# Designing a minibinder against a CASTOR ACT domain-containing protein

The target is a CASTOR ACT domain-containing protein from Harpellales fungi, and the sequence shown may be just one domain.

Target: MELWVIRVDRSVGFSVGSELSPLLEKLDFYNFTLTSNEQSLVIGSKRKSDLESVETAISSALSNLKTGSQGIAKDELFKVERGWNGLVVNGQLDFGLVGILAHISGILAAQKISIFAISTYDTDYILLKEDNMEKAIEKLIEAKISVE

Starting minibinder, 93 residues: MTKEERFLERLRELLREARSVPAEKLSKKEKRRYKKRLRDMGFEAMKELEDNLSFGFKAMYEFMDALDEILGKEEDEDENGRKGRLVRLNPNN

Modelled complex:
Amino acid sequence: MELWVIRVDRSVGFSVGSELSPLLEKLDFYNFTLTSNEQSLVIGSKRKSDLESVETAISSALSNLKTGSQGIAKDELFKVERGWNGLVVNGQLDFGLVGILAHISGILAAQKISIFAISTYDTDYILLKEDNMEKAIEKLIEAKISVE
Amino acid sequence: MTKEERFLERLRELLREARSVPAEKLSKKEKRRYKKRLRDMGFEAMKELEDNLSFGFKAMYEFMDALDEILGKEEDEDENGRKGRLVRLNPNN
């Protein structure tokens, strides 16, 4: 499952989470964060066309609203970072572990691997670029973290 | 006709075009490309709706579902060939 990280500016007057929910609900993974400054969306699918459909829908909405004429840089309103993979922590809340996200991110930082982290009620998701995945897994195993 | 009625008629035209193609004569790659082209044409037609995005997206979701029924869903494995990019970790105490 490939993951894409998406930013939509808050000023565009279009709610990605509400307007695109039927597309998002068909994905294998999505996470949506809304703040006063941005709409942050992480999407994952086994079918790349599902990710492309979300991107096209956002681009079309921006064109319709004329919130960014061609004179306003549309890459300031809408950004896509492709090629992310993920790690998910099993049982973190069940075991009462403290600092597991800090421990894992520390191992990856020592290898200069950039991450994108999402914490949920149940666990942590740690995203990294696809090219770093094999090295990350190797170093985590060396640090005695089991991989399923 | 209203802009909404014109948009829906455009989507119906695209579906009629899709149904006229003998899909069994298309490769998987040809079906994917054709389906993508038709979806892009539907989104282009949505420009007619201007700021009526909720109506447009609702119609587009039904349209894309109909395209999947006509031309088949895309399979999970594409040319990248990679799977299971979300890996589970068991931290040791």

The site has two parts. Two binder helices lie against a helical face that includes target L20, L23, A57 and A61, while the binder's tail pairs with the target strand around L87 and V88.

All complexes here are models, and all binding outcomes are predictions rather than measurements. Each step mutates the baseline, the best design so far, and is compared with it.

## Step 1: E75I/N92D

If you make E75I/N92D, predicted binding falls sharply. Binder E75 only grazes target K46 and R47, and binder N92 has no lasting partner. The variant cannot be placed reliably, and these sparse contacts do not explain why. The baseline stands.

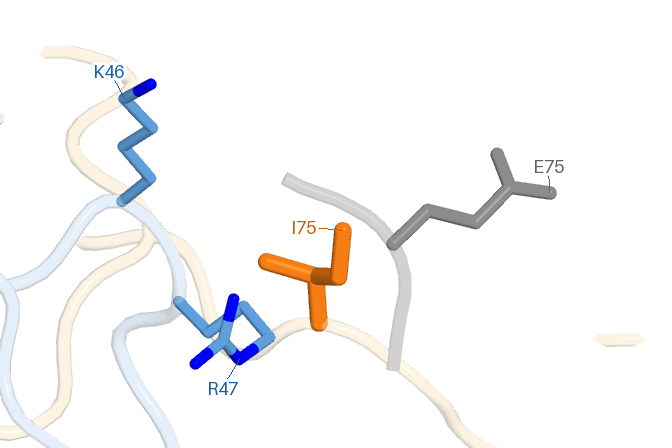
E75I overlaid on the baseline pose near target K46 and R47, with the old side chain gray, the new one orange and target residues blue. These views use one predicted model apiece and draw its polar contacts as dashes; a bond that most other predictions lack is treated as absent in the text.

## Step 2: V87P/L89V/P91L

The binder receives V87P/L89V/P91L, and predicted binding declines. Proline has no backbone NH to donate, and binder position 87 loses its hydrogen bond to target G86. The shorter binder V89 no longer reaches target L140 or I145, although binder L91 picks up I104 and I145. Weaker strand pairing and a less filled pocket may both contribute. The baseline is kept.

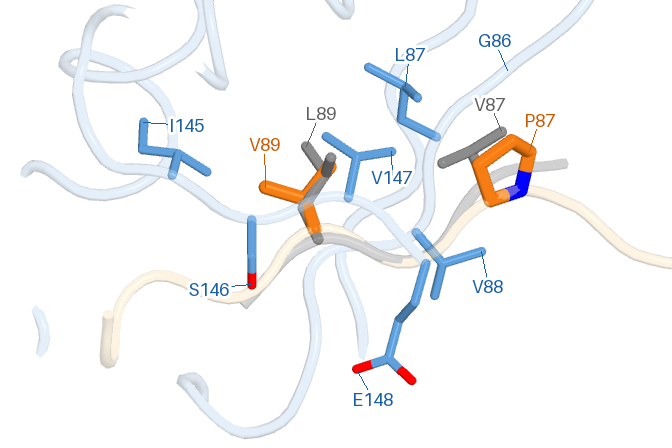
L89V and V87P beside target G86, L87, V88 and I145.

## Step 3: R39Y/R82F

Carrying R39Y/R82F, the modelled complex appears far less stable than the baseline. Binder R39 hydrogen-bonds to target S53, while R82 has no persistent contact. With aromatic rings replacing both arginines, no dependable pose emerges, so we cannot assign the loss to either. Neither is retained.

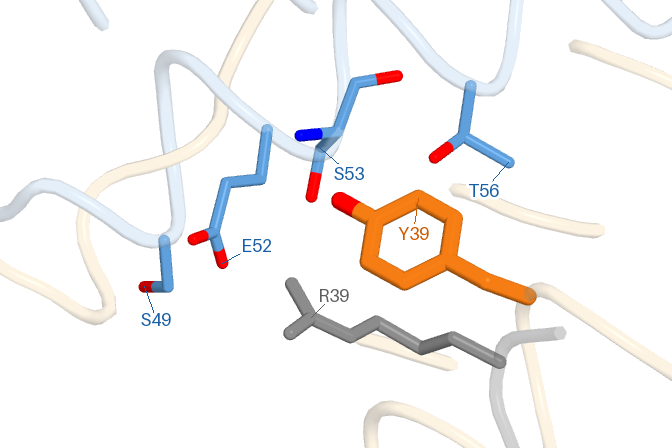
R39Y overlaid on the baseline pose near target S49, E52, S53 and T56.

## Step 4: M46F/L89I

Make M46F/L89I, and predicted binding goes up. Binder F46 keeps the backbone hydrogen bond to target N64 and now rests against target S60 and A61. Binder I89 preserves the strand pairing and the contacts with target L87, L140 and I145, and adds I104.

Isoleucine's branched shape suits a strand, and both residues plausibly fit their nonpolar surroundings more closely, though their effects cannot be separated. This becomes the baseline.

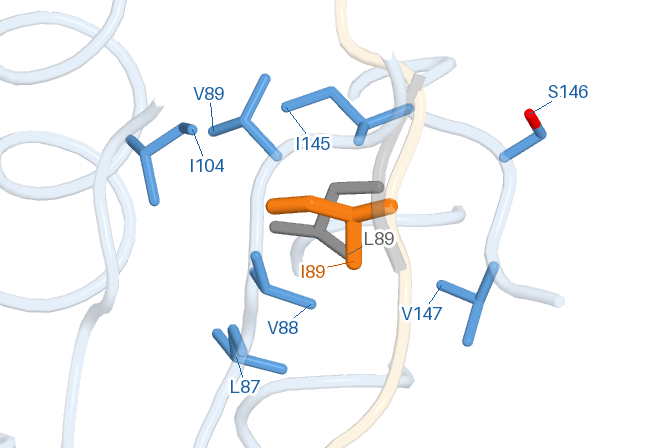
L89I among target L87, V89, I104 and I145.

## Step 5: L49Y/N90K

The next change is L49Y/N90K, and the prediction is a steep decline. Binder L49 makes a backbone hydrogen bond to target N64. Binder N90 hydrogen-bonds to target N90, S146 and E148. Lysine is longer and cannot accept hydrogen bonds through its side chain, so it may disrupt this network, but the variant's placement is too uncertain to tell. Both mutations are dropped.

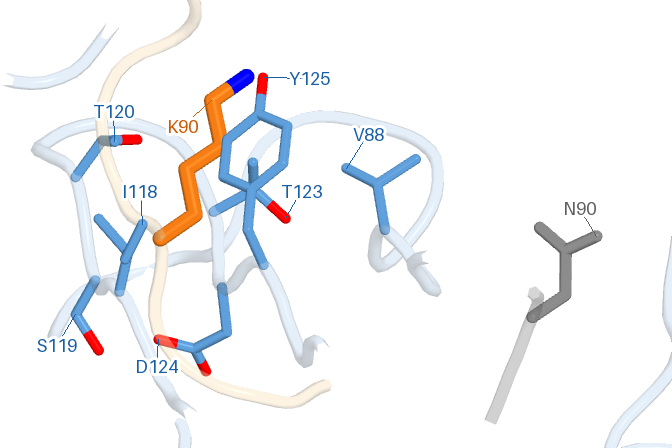
N90K overlaid on the baseline pose, with target V88, T123, D124 and Y125.

## Step 6: F43N/I89S

With F43N/I89S, the predicted complex looks much less stable. Binder F43 covers target T56, A57 and S60, and binder I89 fills the pocket around target I104 and L140. Small polar replacements probably give up nonpolar burial in both parts of the site, although there is no trustworthy pose to confirm it. The baseline stays.

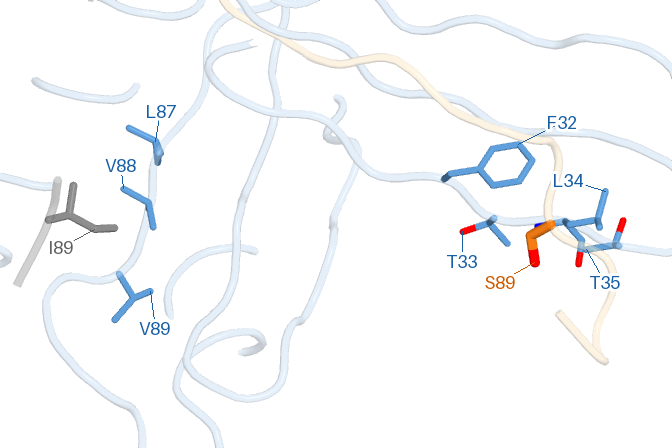
I89S overlaid on the baseline pose, with target L87, V88 and V89.

## Step 7: R39F/L49Q

If you introduce R39F/L49Q, computed binding goes down. Binder F39 cannot make arginine's hydrogen bond to target S53 and merely brushes it. Binder Q49 keeps the backbone bond to target N64, while binder E77 loses its packing against target K46. A ring may sit poorly beside the polar S53, but Q49 could also be responsible. We discard the pair.

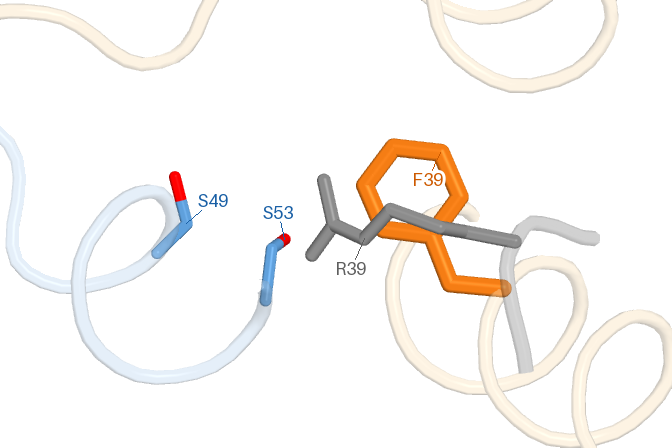
R39F near target S49 and S53.

## Step 8: F57K/M64Y

The binder takes F57K/M64Y, and expected binding drops heavily. Binder F57 lies among target E19, L20, A57 and A61, and binder M64 touches target L23. No reliable arrangement is found for the variant. Burying lysine's charge in this largely nonpolar patch is a likely cost, and the bulkier tyrosine may add to it. The baseline is unchanged.

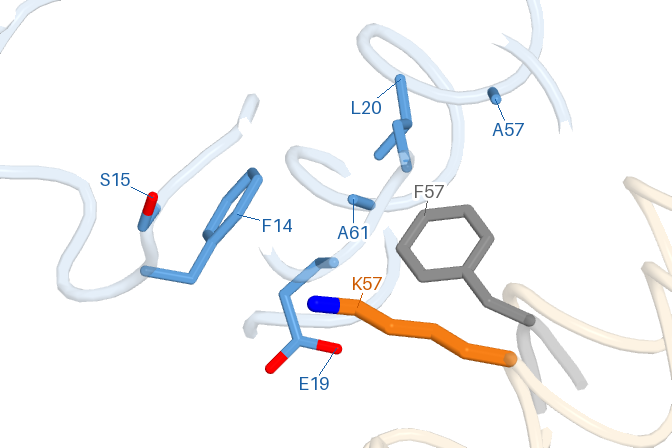
F57K overlaid on the baseline pose near target E19, L20, A57 and A61.

## Step 9: E13Q/Y61K/E77W/R85F

Carrying E13Q/Y61K/E77W/R85F, the modelled complex appears more stable than the baseline. Binder E77 sits close to target E2, another negative charge. Tryptophan removes that pairing and spreads across target E2, K46, K48 and L51, with a hydrogen bond to the backbone of S45. Lysine's long aliphatic stem makes a good surface for such a ring.

Binder F85 gives up arginine's hydrogen bonds and its salt bridge to target E134, and leans on target K46. Binder K61 keeps target P22 and exchanges L23 for K26, while Q13 stays off the interface. W77 is an appealing explanation, but it is not tested alone. All four mutations enter the baseline.

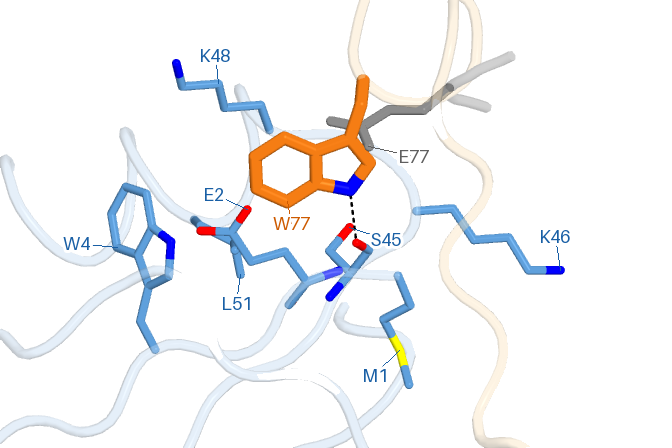
E77W among target E2, S45, K46, K48 and L51.

## Step 10: V21I/F57M

The change V21I/F57M leaves predicted binding about the same. Binder position 21 remains away from the target. Binder M57 keeps target L20 and A57, loses A61, and gains P22 and L23. A flexible hydrophobic chain seems able to stand in for the ring here. With no clear gain, the baseline keeps V21 and F57.

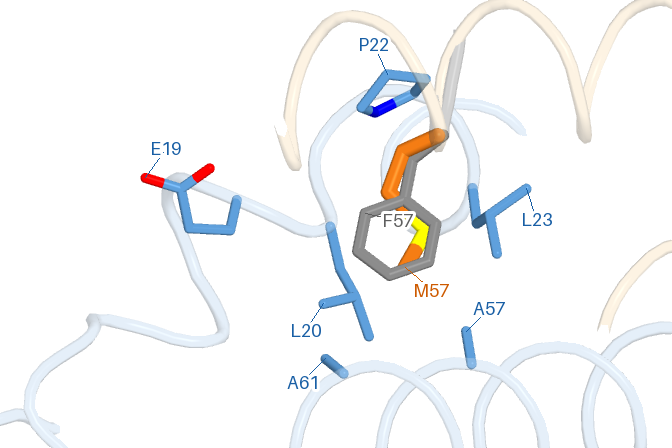
F57M beside target L20, P22, L23, A57 and A61.

## Step 11: F43Y/L86V

Make F43Y/L86V, and predicted binding falls a long way. Binder Y43 still covers target T56 and A57 and adds hydrogen bonding to S53. Binder V86, however, retains only target V88, losing leucine's contacts with M1, G86 and Y125. The emptied space is the likelier cause, and the new hydrogen bonding does not rescue the pair. Neither goes forward.

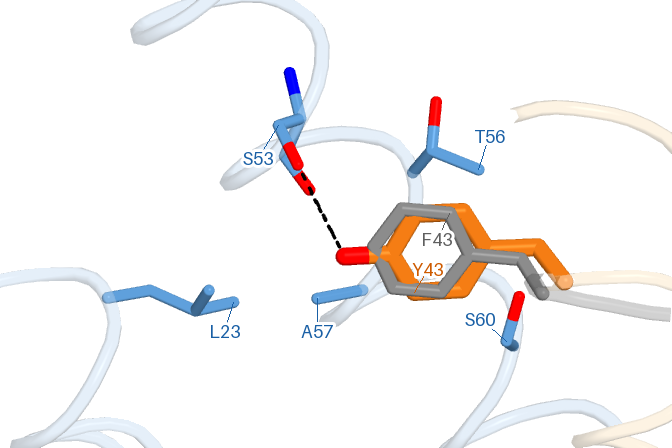
F43Y near target S53, T56, A57 and S60.

## Step 12: F46Y/L49E/L53W/E74M

The binder receives F46Y/L49E/L53W/E74M, and the computed result is a large decline. In the baseline, binder F46 touches target S60, binder L49 skims target N64, and binder L53 nestles against target F14, E19 and A61. Binder E74 forms a salt bridge with target R47 and a hydrogen bond with S49.

Tryptophan may crowd leucine's space, and methionine cannot form that salt bridge, but with an uncertain pose these remain guesses. The baseline holds.

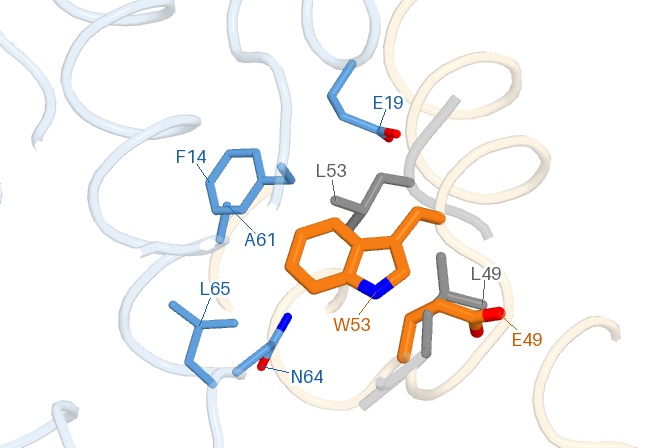
L53W and L49E with target F14, E19, A61 and N64.

## Step 13: R39Q/L86K

With R39Q/L86K, the modelled complex appears far less stable. Binder Q39 keeps the hydrogen bond to target S53 but loses the salt bridge with E52. Binder K86 abandons target M1, G86, V88 and Y125, and further along the tail binder N90 loses a hydrogen bond to target S146. A charged side chain probably cannot settle into the hydrophobic site at binder position 86. The pair is set aside.

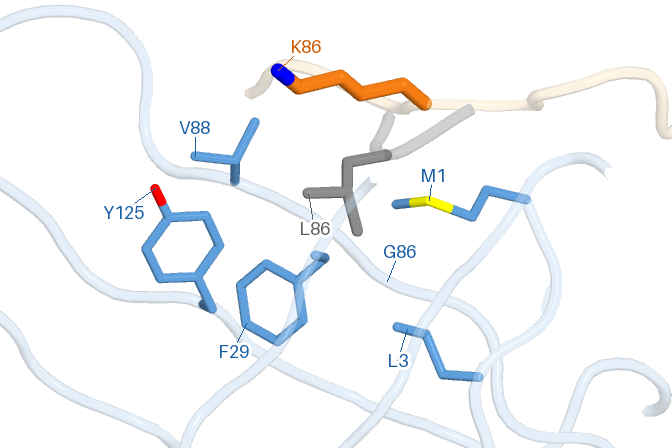
L86K near target M1, G86, V88 and Y125.

## Step 14: R39S/K73Y/L86F

If you make R39S/K73Y/L86F, predicted binding rises. Binder F86 keeps target G86, V88 and Y125 and, in place of M1, reaches L3, F29 and L127. Binder Y73 lies against target R47, as the lysine did, and binder D76 gains hydrogen bonds to the target backbone at K48 and S49.

Binder S39 gives up both the salt bridge to target E52 and the hydrogen bond to S53, so these look dispensable. Taken with the valine and lysine variants, the result suggests that binder position 86 favors a large hydrophobe, though F86 is not isolated. All three mutations join the baseline.

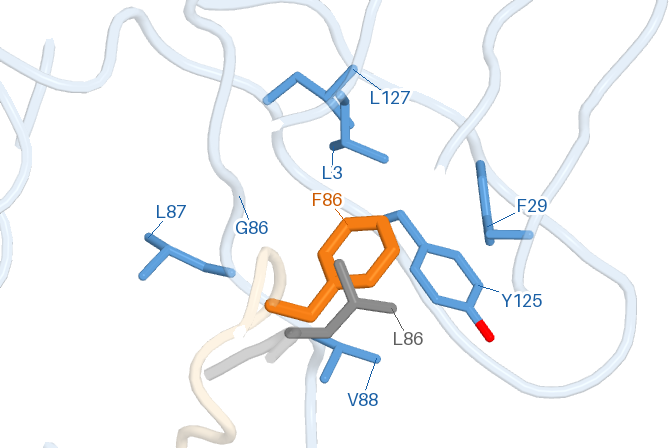
L86F among target L3, F29, V88, Y125 and L127.

## Step 15: E48M/Y73W

The change is E48M/Y73W, and predicted binding declines steeply. Binder position 48 loses its faint contact with target N64, and W73 leaves target R47. The helices also shift: binder F43 moves from target T56 and A57 to N64, and binder F46 from target S60 to L20. This displacement may explain the loss, though its trigger is unclear. The baseline is retained.

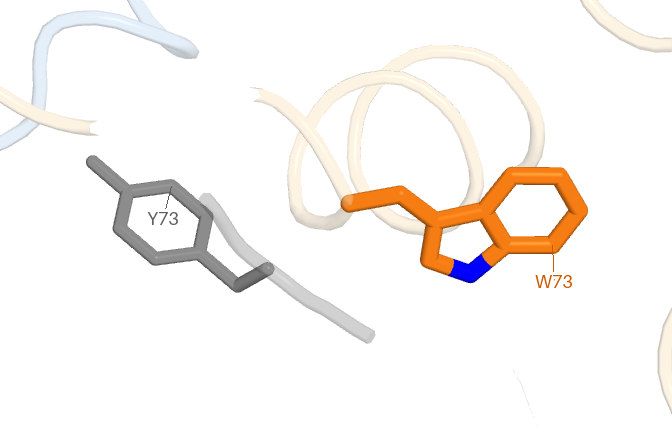
Y73W with the old binder overlaid on the new pose, and no target residue close enough to draw.

## Step 16: D40S/L53S/S54V/M64D

Carrying D40S/L53S/S54V/M64D, the predicted complex looks much less stable. Binder S53 loses leucine's contacts with target F14, E19, A61 and N64, and binder V54 lacks the earlier backbone bond to target E19. Binder D64 leaves target S53 for a salt bridge with R47, but also approaches the like-charged target D50. Binder position 40 stays out of contact.

Binder F43, F46 and K47 lose packing too, suggesting that the helical face has slipped. None of these mutations is kept.

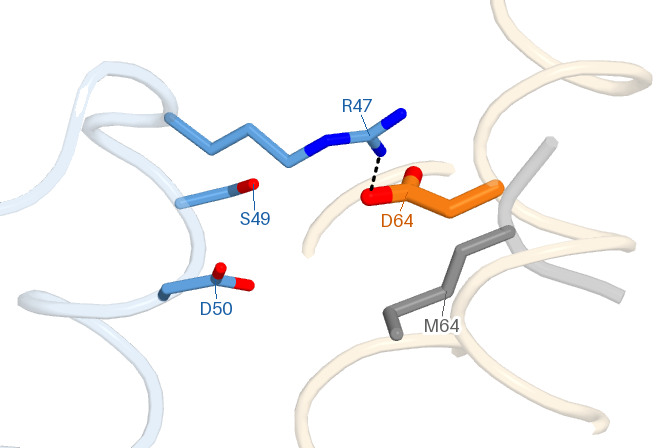
M64D near target R47, S49 and D50, with the old binder overlaid on the new pose.

## Step 17: R32E/F57M/Y73W

Introduce R32E/F57M/Y73W, and computed binding goes down. Binder position 32 has no lasting target contact before or after. Binder M57 trades target A61 for P22, and W73 this time stays against target R47. Binder E50 loses its backbone bond to target N64. These modest differences do not clearly explain the decline, and F57M was tolerated earlier. The baseline remains.

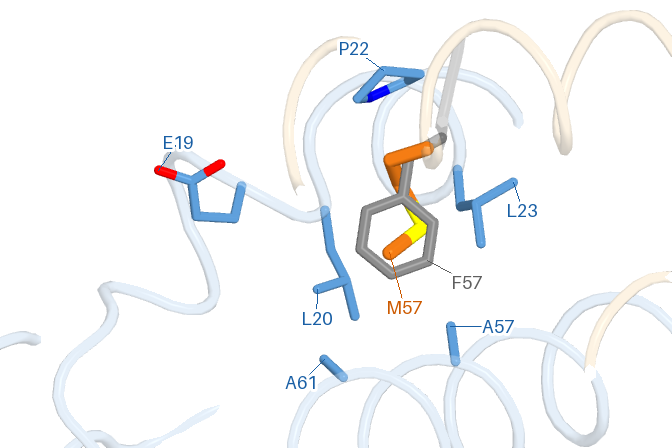
F57M with target L20, P22, L23, A57 and A61.

## The final design

The best design comes from step 14 and carries E13Q/R39S/M46F/Y61K/K73Y/E77W/R85F/L86F/L89I. Its modelled interface is confident, and its predicted binding is far better than the starting binder's.

Final sequence: MTKEERFLERLRQLLREARSVPAEKLSKKEKRRYKKRLSDMGFEAFKELEDNLSFGFKAMKEFMDALDEILGYEEDWDENGRKGFFVRINPNN

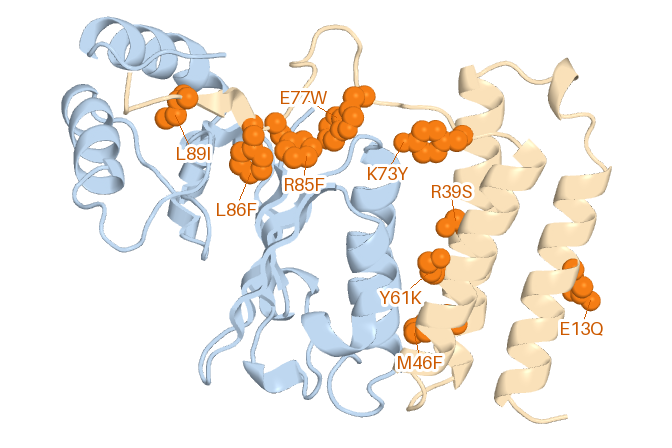
The final complex, with the target pale blue, the binder pale orange and the side chains that differ from the start as orange spheres.

## What this target wants

The predictions favor a binder that covers both parts of the site, with the caution that every mutation was tested in company.

Along the target strand, they favor intact backbone pairing through binder positions 87 to 90. Binder 86 suits a large hydrophobe such as phenylalanine, facing target L3, F29 and Y125. Binder 89 suits isoleucine, reaching target I104 and L140, and binder N90 supplies hydrogen bonds beside it.

On the helical face, they favor hydrophobic binder residues F43, F46, L53 and F57, with methionine tolerable at 57. Binder D65 and D68 complement target K26 and R47 at the rim. In the binder's loop, the favored design lays Y73 on target R47, and W77 and F85 near target M1 and E2.

Avoid proline at binder 87, small or charged residues at 86, and shorter side chains at 89. Designs with polar replacements at binder 43, 53 or 57, an aromatic ring at 39, or tryptophan at 73 also have weaker predicted binding.